Client: One residue stands out at this site, a greasy isoleucine just ahead of the target's closing run of glycines. The target is a bacterial MoaD/ThiS family protein, and the binder is an antibody Fv.

Target sequence: MDVDVTLYPPLRHNRFSRATVSLKEPATIDTLLEHLVINQHEVGSVYVNGEYGVFSQSLANGDRVTLLPLIGGG

Starting heavy and light sequences: VH: EVQLVESGGGLVQPGGSLRLSCAASGFTIGEKSMSWVRQAPGKGLEWVSLITRTGGNTYYADSVKGRFTISRDNSKNTLYLQMNSLRAEDTAVYYCARKGVTDSLGALAVWGQGTLVTVSS VL: DIQMTQSPSSLSASVGDRVTITCQASQDIYDLLNWYQQKPGKAPKLLIYDADKLQTGVPSRFSGSGSGTDFTFTISSLQPEDIATYYCQQVFIIPRTFGQGTKVEIK

Modelled complex:
Amino acid sequence: MDVDVTLYPPLRHNRFSRATVSLKEPATIDTLLEHLVINQHEVGSVYVNGEYGVFSQSLANGDRVTLLPLIGGG
Amino acid sequence: EVQLVESGGGLVQPGGSLRLSCAASGFTIGEKSMSWVRQAPGKGLEWVSLITRTGGNTYYADSVKGRFTISRDNSKNTLYLQMNSLRAEDTAVYYCARKGVTDSLGALAVWGQGTLVTVSS
Amino acid sequence: DIQMTQSPSSLSASVGDRVTITCQASQDIYDLLNWYQQKPGKAPKLLIYDADKLQTGVPSRFSGSGSGTDFTFTISSLQPEDIATYYCQQVFIIPRTFGQGTKVEIK
């Protein structure tokens, strides 16, 4: 499957701001994070198709995923 | 076509309970995340609660956490806010609102007209 | 929690004037800021989402800009129907806090 991924700083550092990512089915947000070499603890929130999601959420072809950083100082 | 109509507001004593309803039409509830936003008389907007599209996650402002419960009934196409242990500071117009169809992360594009809750001795 | 501070708290302007409202976040919220209009006795209406994107059906005299902590909302030519209170809201984290509002009046 192909998913469109948007990364916010600092997650985009040495990666990308927005890209299409190919994943083997079945895939979840956790699968995507492993593929991108992003630890869960670096991620503050996940959105799939503009809706708040969870790491175990299943992905489908054409899904749009946004990853926001953890507010570490918070 | 897309509409939200709140009901269930009224006068209640401190410590009392009230359940607000938000009837949806023109869309199926559960397709978009939904929120409650309140406004005390003469004051600004305050975010109260959110239920995710699937209903698996609910979130609350600290001022209402443990006292208010957001829920929905898909068979009635209705969102609810159960308000327990009400306090004078809960006096407000309560709006239900729905996230828009865009990729925005939390833009509330559809609003009801609101229902007034008055908590007074 | 992220505090949102609007300036000014109120303003008066003439029809046709350019009106500018600012919103400042207590920490970086990137572009995750929305603007709402609330006319007296009515529910809020979404005008701008993600700092600078115009909601469908909103007149083009409304615009937004900014990123990070400093955001600006502009009415390019104030109309009589724009009498309202305007709110910013951050949607970066929960709770999704609103600014205190800016009341716009016609002279």

What do we have to go on?

Consultant: Every structure and outcome here is computed, and none rests on a binding measurement. Numbering is sequential along each chain. The starting antibody, our working design for now, cannot be placed reliably on the target.

Client: Would light Y30R bind more weakly than the working design, or more strongly?

Consultant: More weakly, by prediction. It replaces an aromatic ring in CDR-L1 with a flexible, positive side chain. Neither version settles on the target, so contacts cannot explain the drop. Light Tyr30 stays.

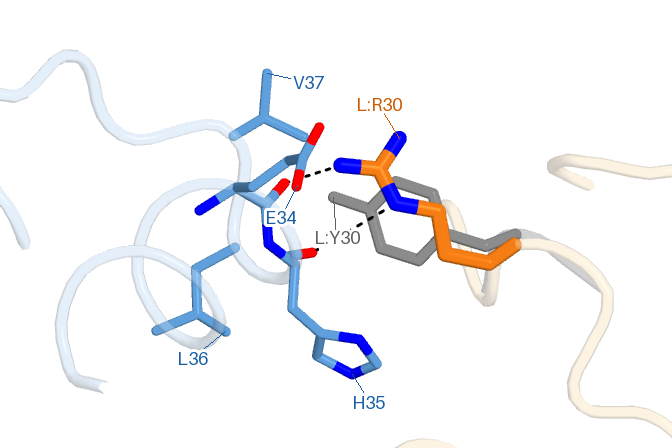
Light Y30R near target Glu34, His35, Leu36 and Val37, with the old binder laid onto the new pose, the old side chain gray, the new one orange and target residues blue. Throughout, dashed lines are the polar contacts of just the one model drawn; the text follows the consensus of the predictions, so the two can differ.

Client: Suppose I claim that heavy S33H + L105F binds about as well as the working design. True or false?

Consultant: False; the mutant is predicted to bind worse. The substitutions put rings into CDR-H1 and CDR-H3, but there is still no dependable pose from which to read a cause. Neither is kept.

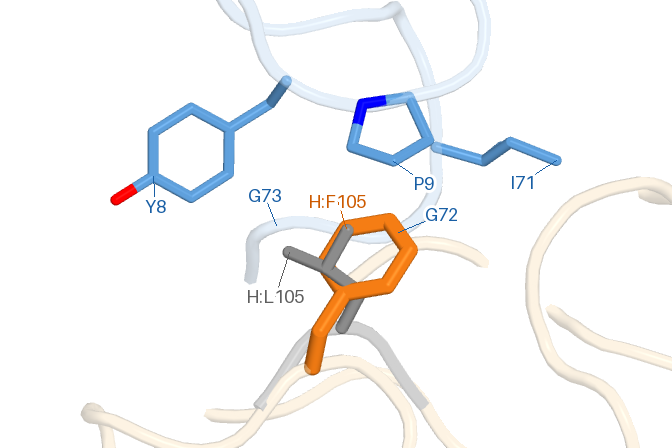
Heavy L105F near target Tyr8, Pro9 and Ile71, with the old binder laid onto the new pose.

Client: How would you sum up heavy T54V?

Consultant: Enhanced binding, as modelled. A credible pose appears, with heavy Val54 in CDR-H2 resting against target Gln57. Valine has much the same shape as threonine, with a methyl replacing the hydroxyl, so this spot may prefer a nonpolar surface. The mutant becomes the working design.

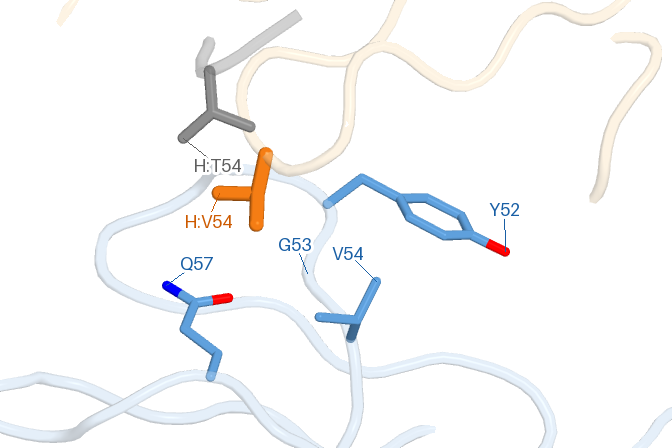
Heavy T54V with target Tyr52, Gly53, Val54 and Gln57.

Client: Is heavy S33Q + R53Y favourable or unfavourable?

Consultant: Strongly unfavourable in the prediction. In the working design, heavy Ser33 hydrogen-bonds to target Glu51, with backbone bonding involved too, and heavy Arg53 in CDR-H2 lies against that same glutamate. The mutant has no clear pose. Glutamine may be too long for the serine's place, and tyrosine removes a positive charge beside an acid, but I cannot separate these effects.

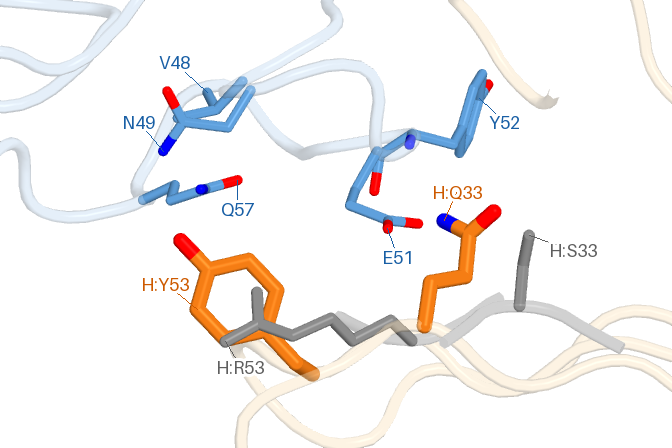
Heavy S33Q + R53Y with target Asn49, Glu51, Tyr52 and Gln57.

Client: How do you rate light L32M + I94M?

Consultant: Most likely very harmful to predicted binding. Light Leu32 in CDR-L1 nestles against target Tyr8 and Leu68, while light Ile94 in CDR-L3 meets target Tyr52. With the methionines, the model can no longer place the antibody. They are hydrophobic too, so perhaps one or both sites need a firmer, branched shape.

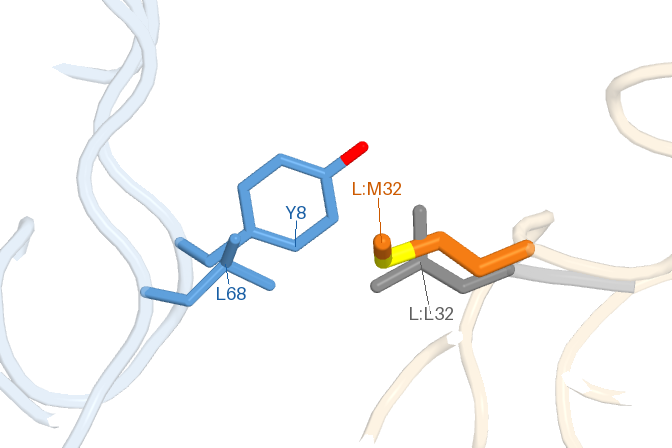
Light L32M with target Tyr8 and Leu68.

Client: Does heavy S33A + light D31L bring stronger binding?

Consultant: No, computed binding weakens sharply, and the pose dissolves. Alanine lacks the hydroxyl that heavy Ser33 offers target Glu51. Leucine cannot make the hydrogen bond from light Asp31, in CDR-L1, to target Tyr8. Either loss could be responsible, and the working design keeps both polar residues.

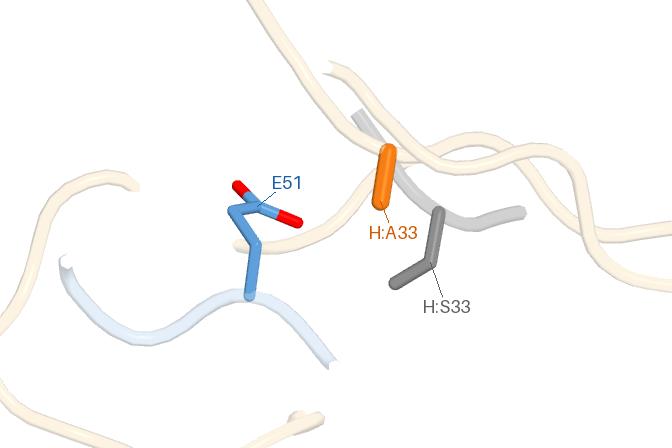
Heavy S33A with target Glu51.

Client: Is heavy L105F + light F92M weaker or stronger?

Consultant: Much weaker, the prediction says. Heavy Leu105 sits against target Tyr47 and Leu68, and light Phe92 in CDR-L3 covers target Leu68, Pro69 and Ile71. The chains thus meet over one hydrophobic patch. Enlarging one side chain while taking the ring from the other may spoil that fit, and no trustworthy pose remains.

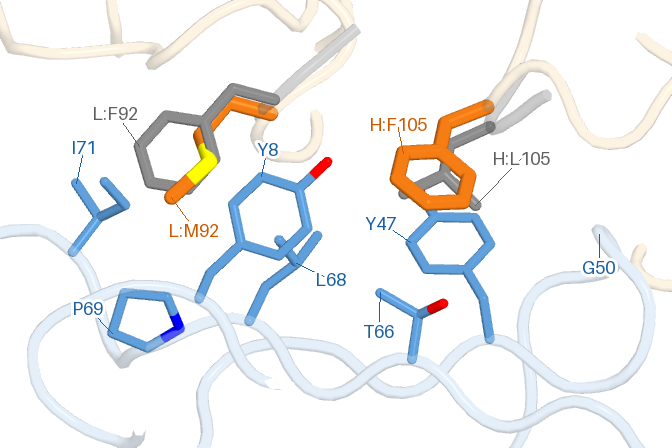
Heavy L105F + light F92M with target Tyr47, Leu68, Pro69 and Ile71.

Client: My claim is that heavy S33P + light Q27P leaves binding about equal. Is that true?

Consultant: No, it is expected to bind worse, although a pose survives. Light Pro27 in CDR-L1 touches target Ile71, as the glutamine does. Heavy Pro33 still touches target Glu51, but with neither a hydroxyl nor a backbone NH, it loses the serine's hydrogen bonding.

Heavy Thr52 and Arg53 form hydrogen bonds to that glutamate instead, and Thr52 leans against it. Meanwhile heavy Arg53 loses its packing there, heavy Thr52 leaves target Tyr52, and heavy Leu105 leaves target Leu68. The rearrangement seems to be incomplete compensation, and we keep neither proline.

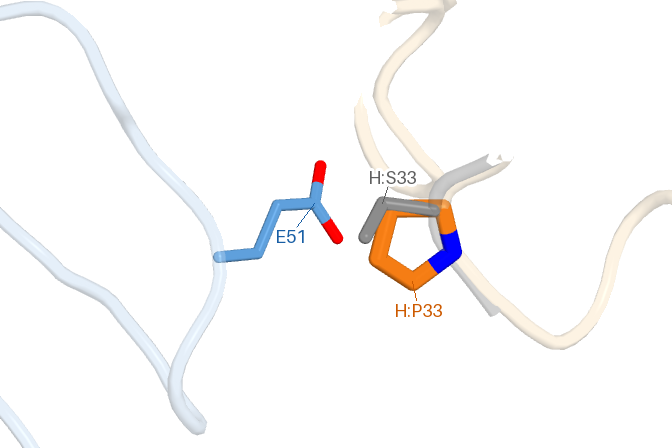
Heavy S33P with target Glu51, the old binder laid onto the new pose.

Client: What is the binding consequence of heavy S104D + L105V?

Consultant: Greatly reduced binding is predicted, with no settled pose. Heavy Ser104 in CDR-H3 only grazes target Gly50, and aspartate brings a charge there. Valine is shorter than heavy Leu105 and may not reach target Tyr47 and Leu68. Every mutant so far that replaces this leucine fares worse, though always with a second substitution present.

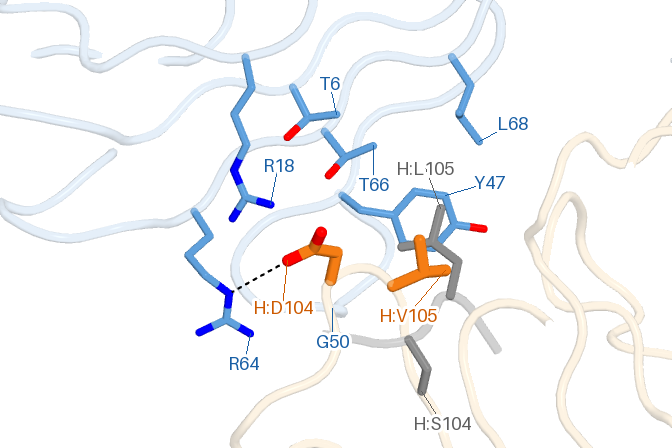
Heavy S104D + L105V with target Tyr47, Gly50, Arg64, Thr66 and Leu68.

Client: Would you call heavy T102I + light F92Q favourable or unfavourable?

Consultant: Very unfavourable, as computed, and the placement becomes uncertain. Heavy Thr102 in CDR-H3 merely brushes target Gly50, and isoleucine adds greasy bulk there. Glutamine puts a polar amide where light Phe92 covers target Leu68, Pro69 and Ile71. I suspect the lost ring, but the pair cannot establish that.

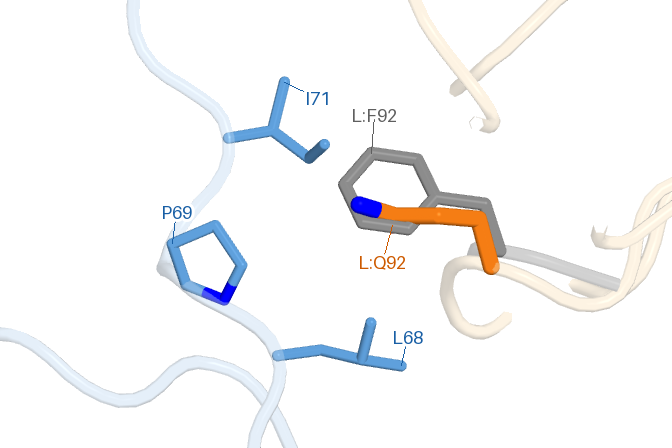
Light F92Q with target Leu68, Pro69 and Ile71.

Client: What rating does heavy R53K + T102S get?

Consultant: Beneficial, going by the prediction. Heavy Lys53 lies against target Glu51 as the arginine does, preserving the positive charge. Heavy Ser102 skims target Gly50 just like the threonine. These unchanged contacts do not explain the gain or say which substitution supplies it. Both enter the working design.

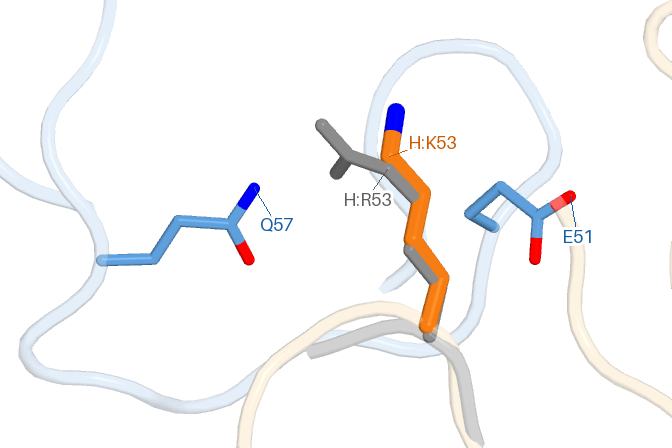
Heavy R53K with target Glu51 and Gln57.

Client: Does heavy N57R + light I93W strengthen binding?

Consultant: Yes, stronger binding is predicted. Heavy Asn57 in CDR-H2 hardly reaches target Val54. The longer arginine lies along it and hydrogen-bonds to the backbone of target Tyr52 and Gly53. In CDR-L3, light Ile93 touches only target Ile71, whereas tryptophan also spreads over Gly44 and Leu70. Light Ile2, in the framework, joins in at target Ile71.

Arginine suits exposed backbone carbonyls, and a broad ring can lie close over a glycine, so either could contribute. We carry both forward.

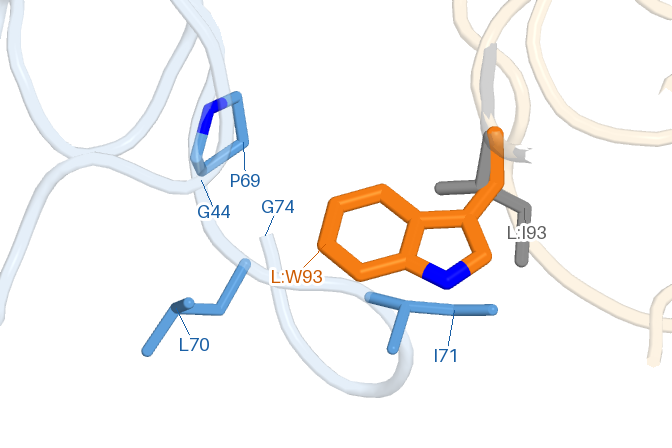
Light I93W with target Gly44, Pro69, Leu70 and Ile71.

Client: Would light W93Y be weaker or stronger than that working design?

Consultant: Far weaker, in the model. Tyrosine keeps target Ile71 and touches Gly72, but gives up Gly44 and Leu70. Elsewhere, heavy Arg57 loses its bond to the target Tyr52 backbone, heavy Leu105 leaves target Leu68, and light Ile2 leaves target Ile71. Neither isoleucine nor tyrosine spans what tryptophan does, so I infer that the larger ring system helps seat the whole antibody. It stays.

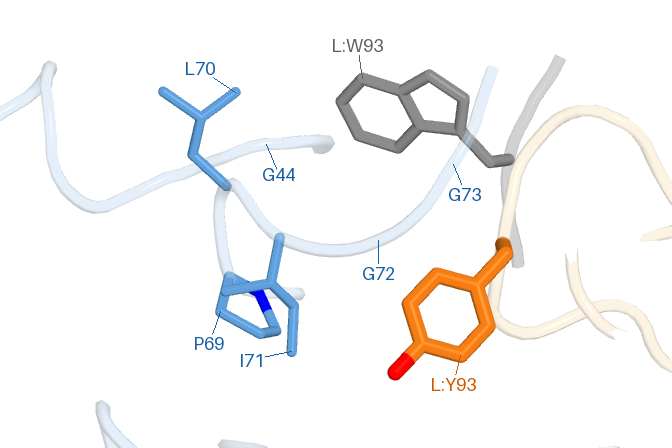
Light W93Y with target Gly44, Leu70, Ile71 and Gly72.

Client: True or false: heavy T28G binds about as well as the working design?

Consultant: True, the predictions are about equal. This CDR-H1 position has no lasting contact with the target as either threonine or glycine, so removing the side chain seems to cost little. With nothing gained, heavy Thr28 remains.

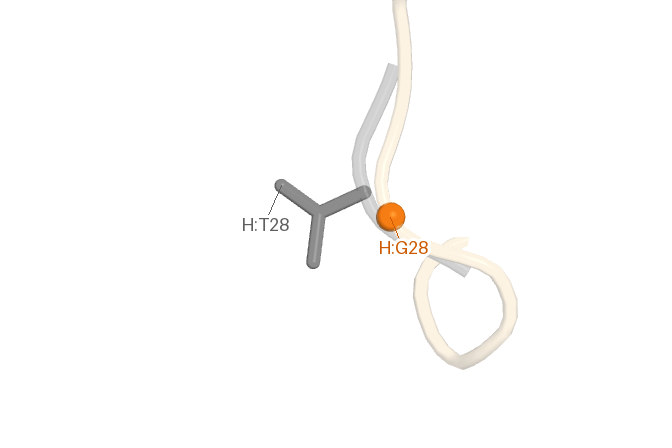
Heavy T28G, with no target residue close enough to draw.

Client: How would you summarise heavy V54T?

Consultant: Sharply reduced binding, by prediction. Restoring threonine removes the valine that rests against target Gln57, and the pose becomes unreliable despite the other substitutions we have adopted. The swap now points the same way in both directions. A hydroxyl here may give up water without finding a good partner, so heavy Val54 stays.

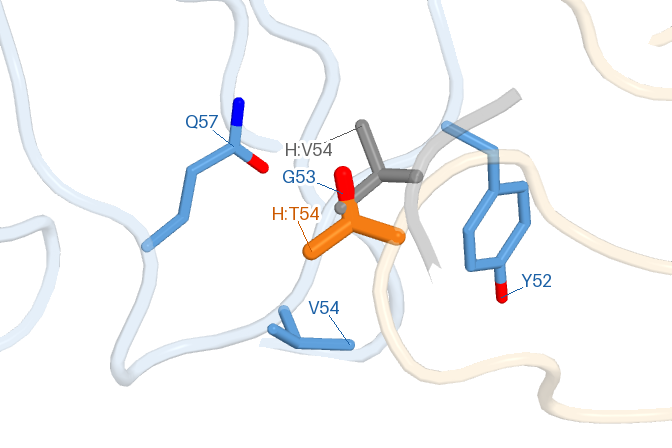
Heavy V54T with target Tyr52, Gly53, Val54 and Gln57.

Client: Is heavy G30D favourable or unfavourable?

Consultant: Neither; it looks neutral in the prediction. Neither glycine nor aspartate at this CDR-H1 position engages the target consistently, so the new charge probably faces solvent. The working design is unchanged.

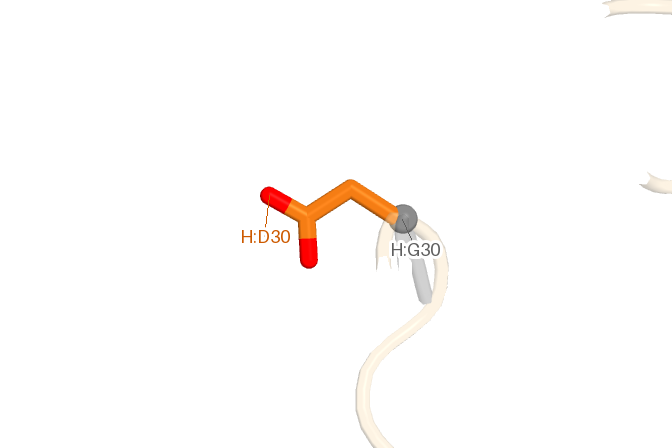
Heavy G30D, with no target residue near enough to show.

Client: How do you rate light F92M on its own?

Consultant: Very harmful, according to the model. Methionine still touches target Leu68, Pro69 and Ile71, as phenylalanine does. However, heavy Leu105 loses target Leu68, and light Ile2 and Gln27 lose target Ile71. The rigid ring may hold this stretch of target in place for its neighbours. That would also fit the paired mutants with methionine or glutamine here. Light Phe92 stays.

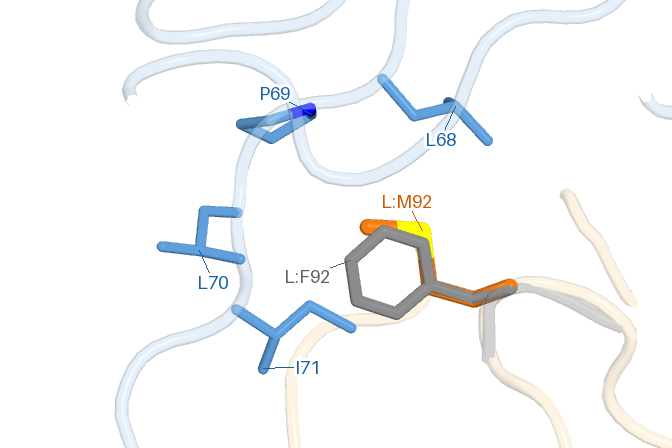
Light F92M with target Leu68, Pro69, Leu70 and Ile71.

Client: Which design comes out best overall?

Consultant: The one carrying heavy R53K + T54V + N57R + T102S and light I93W. Its predicted binding is far better than the start's, although confidence in the interface is only moderate.

Final heavy and light sequences: VH: EVQLVESGGGLVQPGGSLRLSCAASGFTIGEKSMSWVRQAPGKGLEWVSLITKVGGRTYYADSVKGRFTISRDNSKNTLYLQMNSLRAEDTAVYYCARKGVSDSLGALAVWGQGTLVTVSS VL: DIQMTQSPSSLSASVGDRVTITCQASQDIYDLLNWYQQKPGKAPKLLIYDADKLQTGVPSRFSGSGSGTDFTFTISSLQPEDIATYYCQQVFWIPRTFGQGTKVEIK

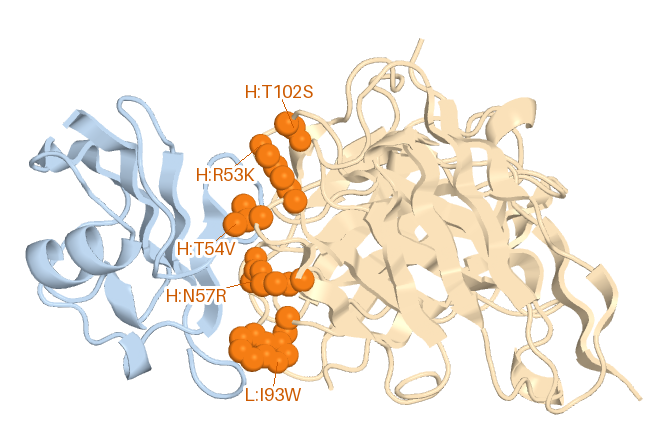
The whole final complex, with the target pale blue, the binder pale orange and side chains that differ from the start as orange spheres.

Client: So what does this target want from a binder?

Consultant: The predictions favour broad rings over target Leu68 through Ile71, namely phenylalanine at light 92 and tryptophan at light 93. They also favour nonpolar valine at heavy 54, against target Gln57. Single substitutions support these choices most directly.

With less certainty, they favour a small hydrogen-bonding residue at heavy 33 and a positive one at heavy 53 beside target Glu51, plus arginine at heavy 57 to reach the target backbone. Branched hydrophobic residues seem to suit heavy 105 and light 32 and 94, while light Tyr30 and Asp31 engage target Tyr8.

The final model also has heavy Asp103 in a salt bridge with target Arg64, heavy Lys99 bonded to the target Gly50 backbone, and light Arg96 bonded to target Tyr47, though no mutant probes these. Heavy 28 and 30 appear tolerant but offer no gain. The predictions argue against a hydroxyl at heavy 54, a smaller ring at light 93 or a flexible chain at light 92, even one that touches the same target residues.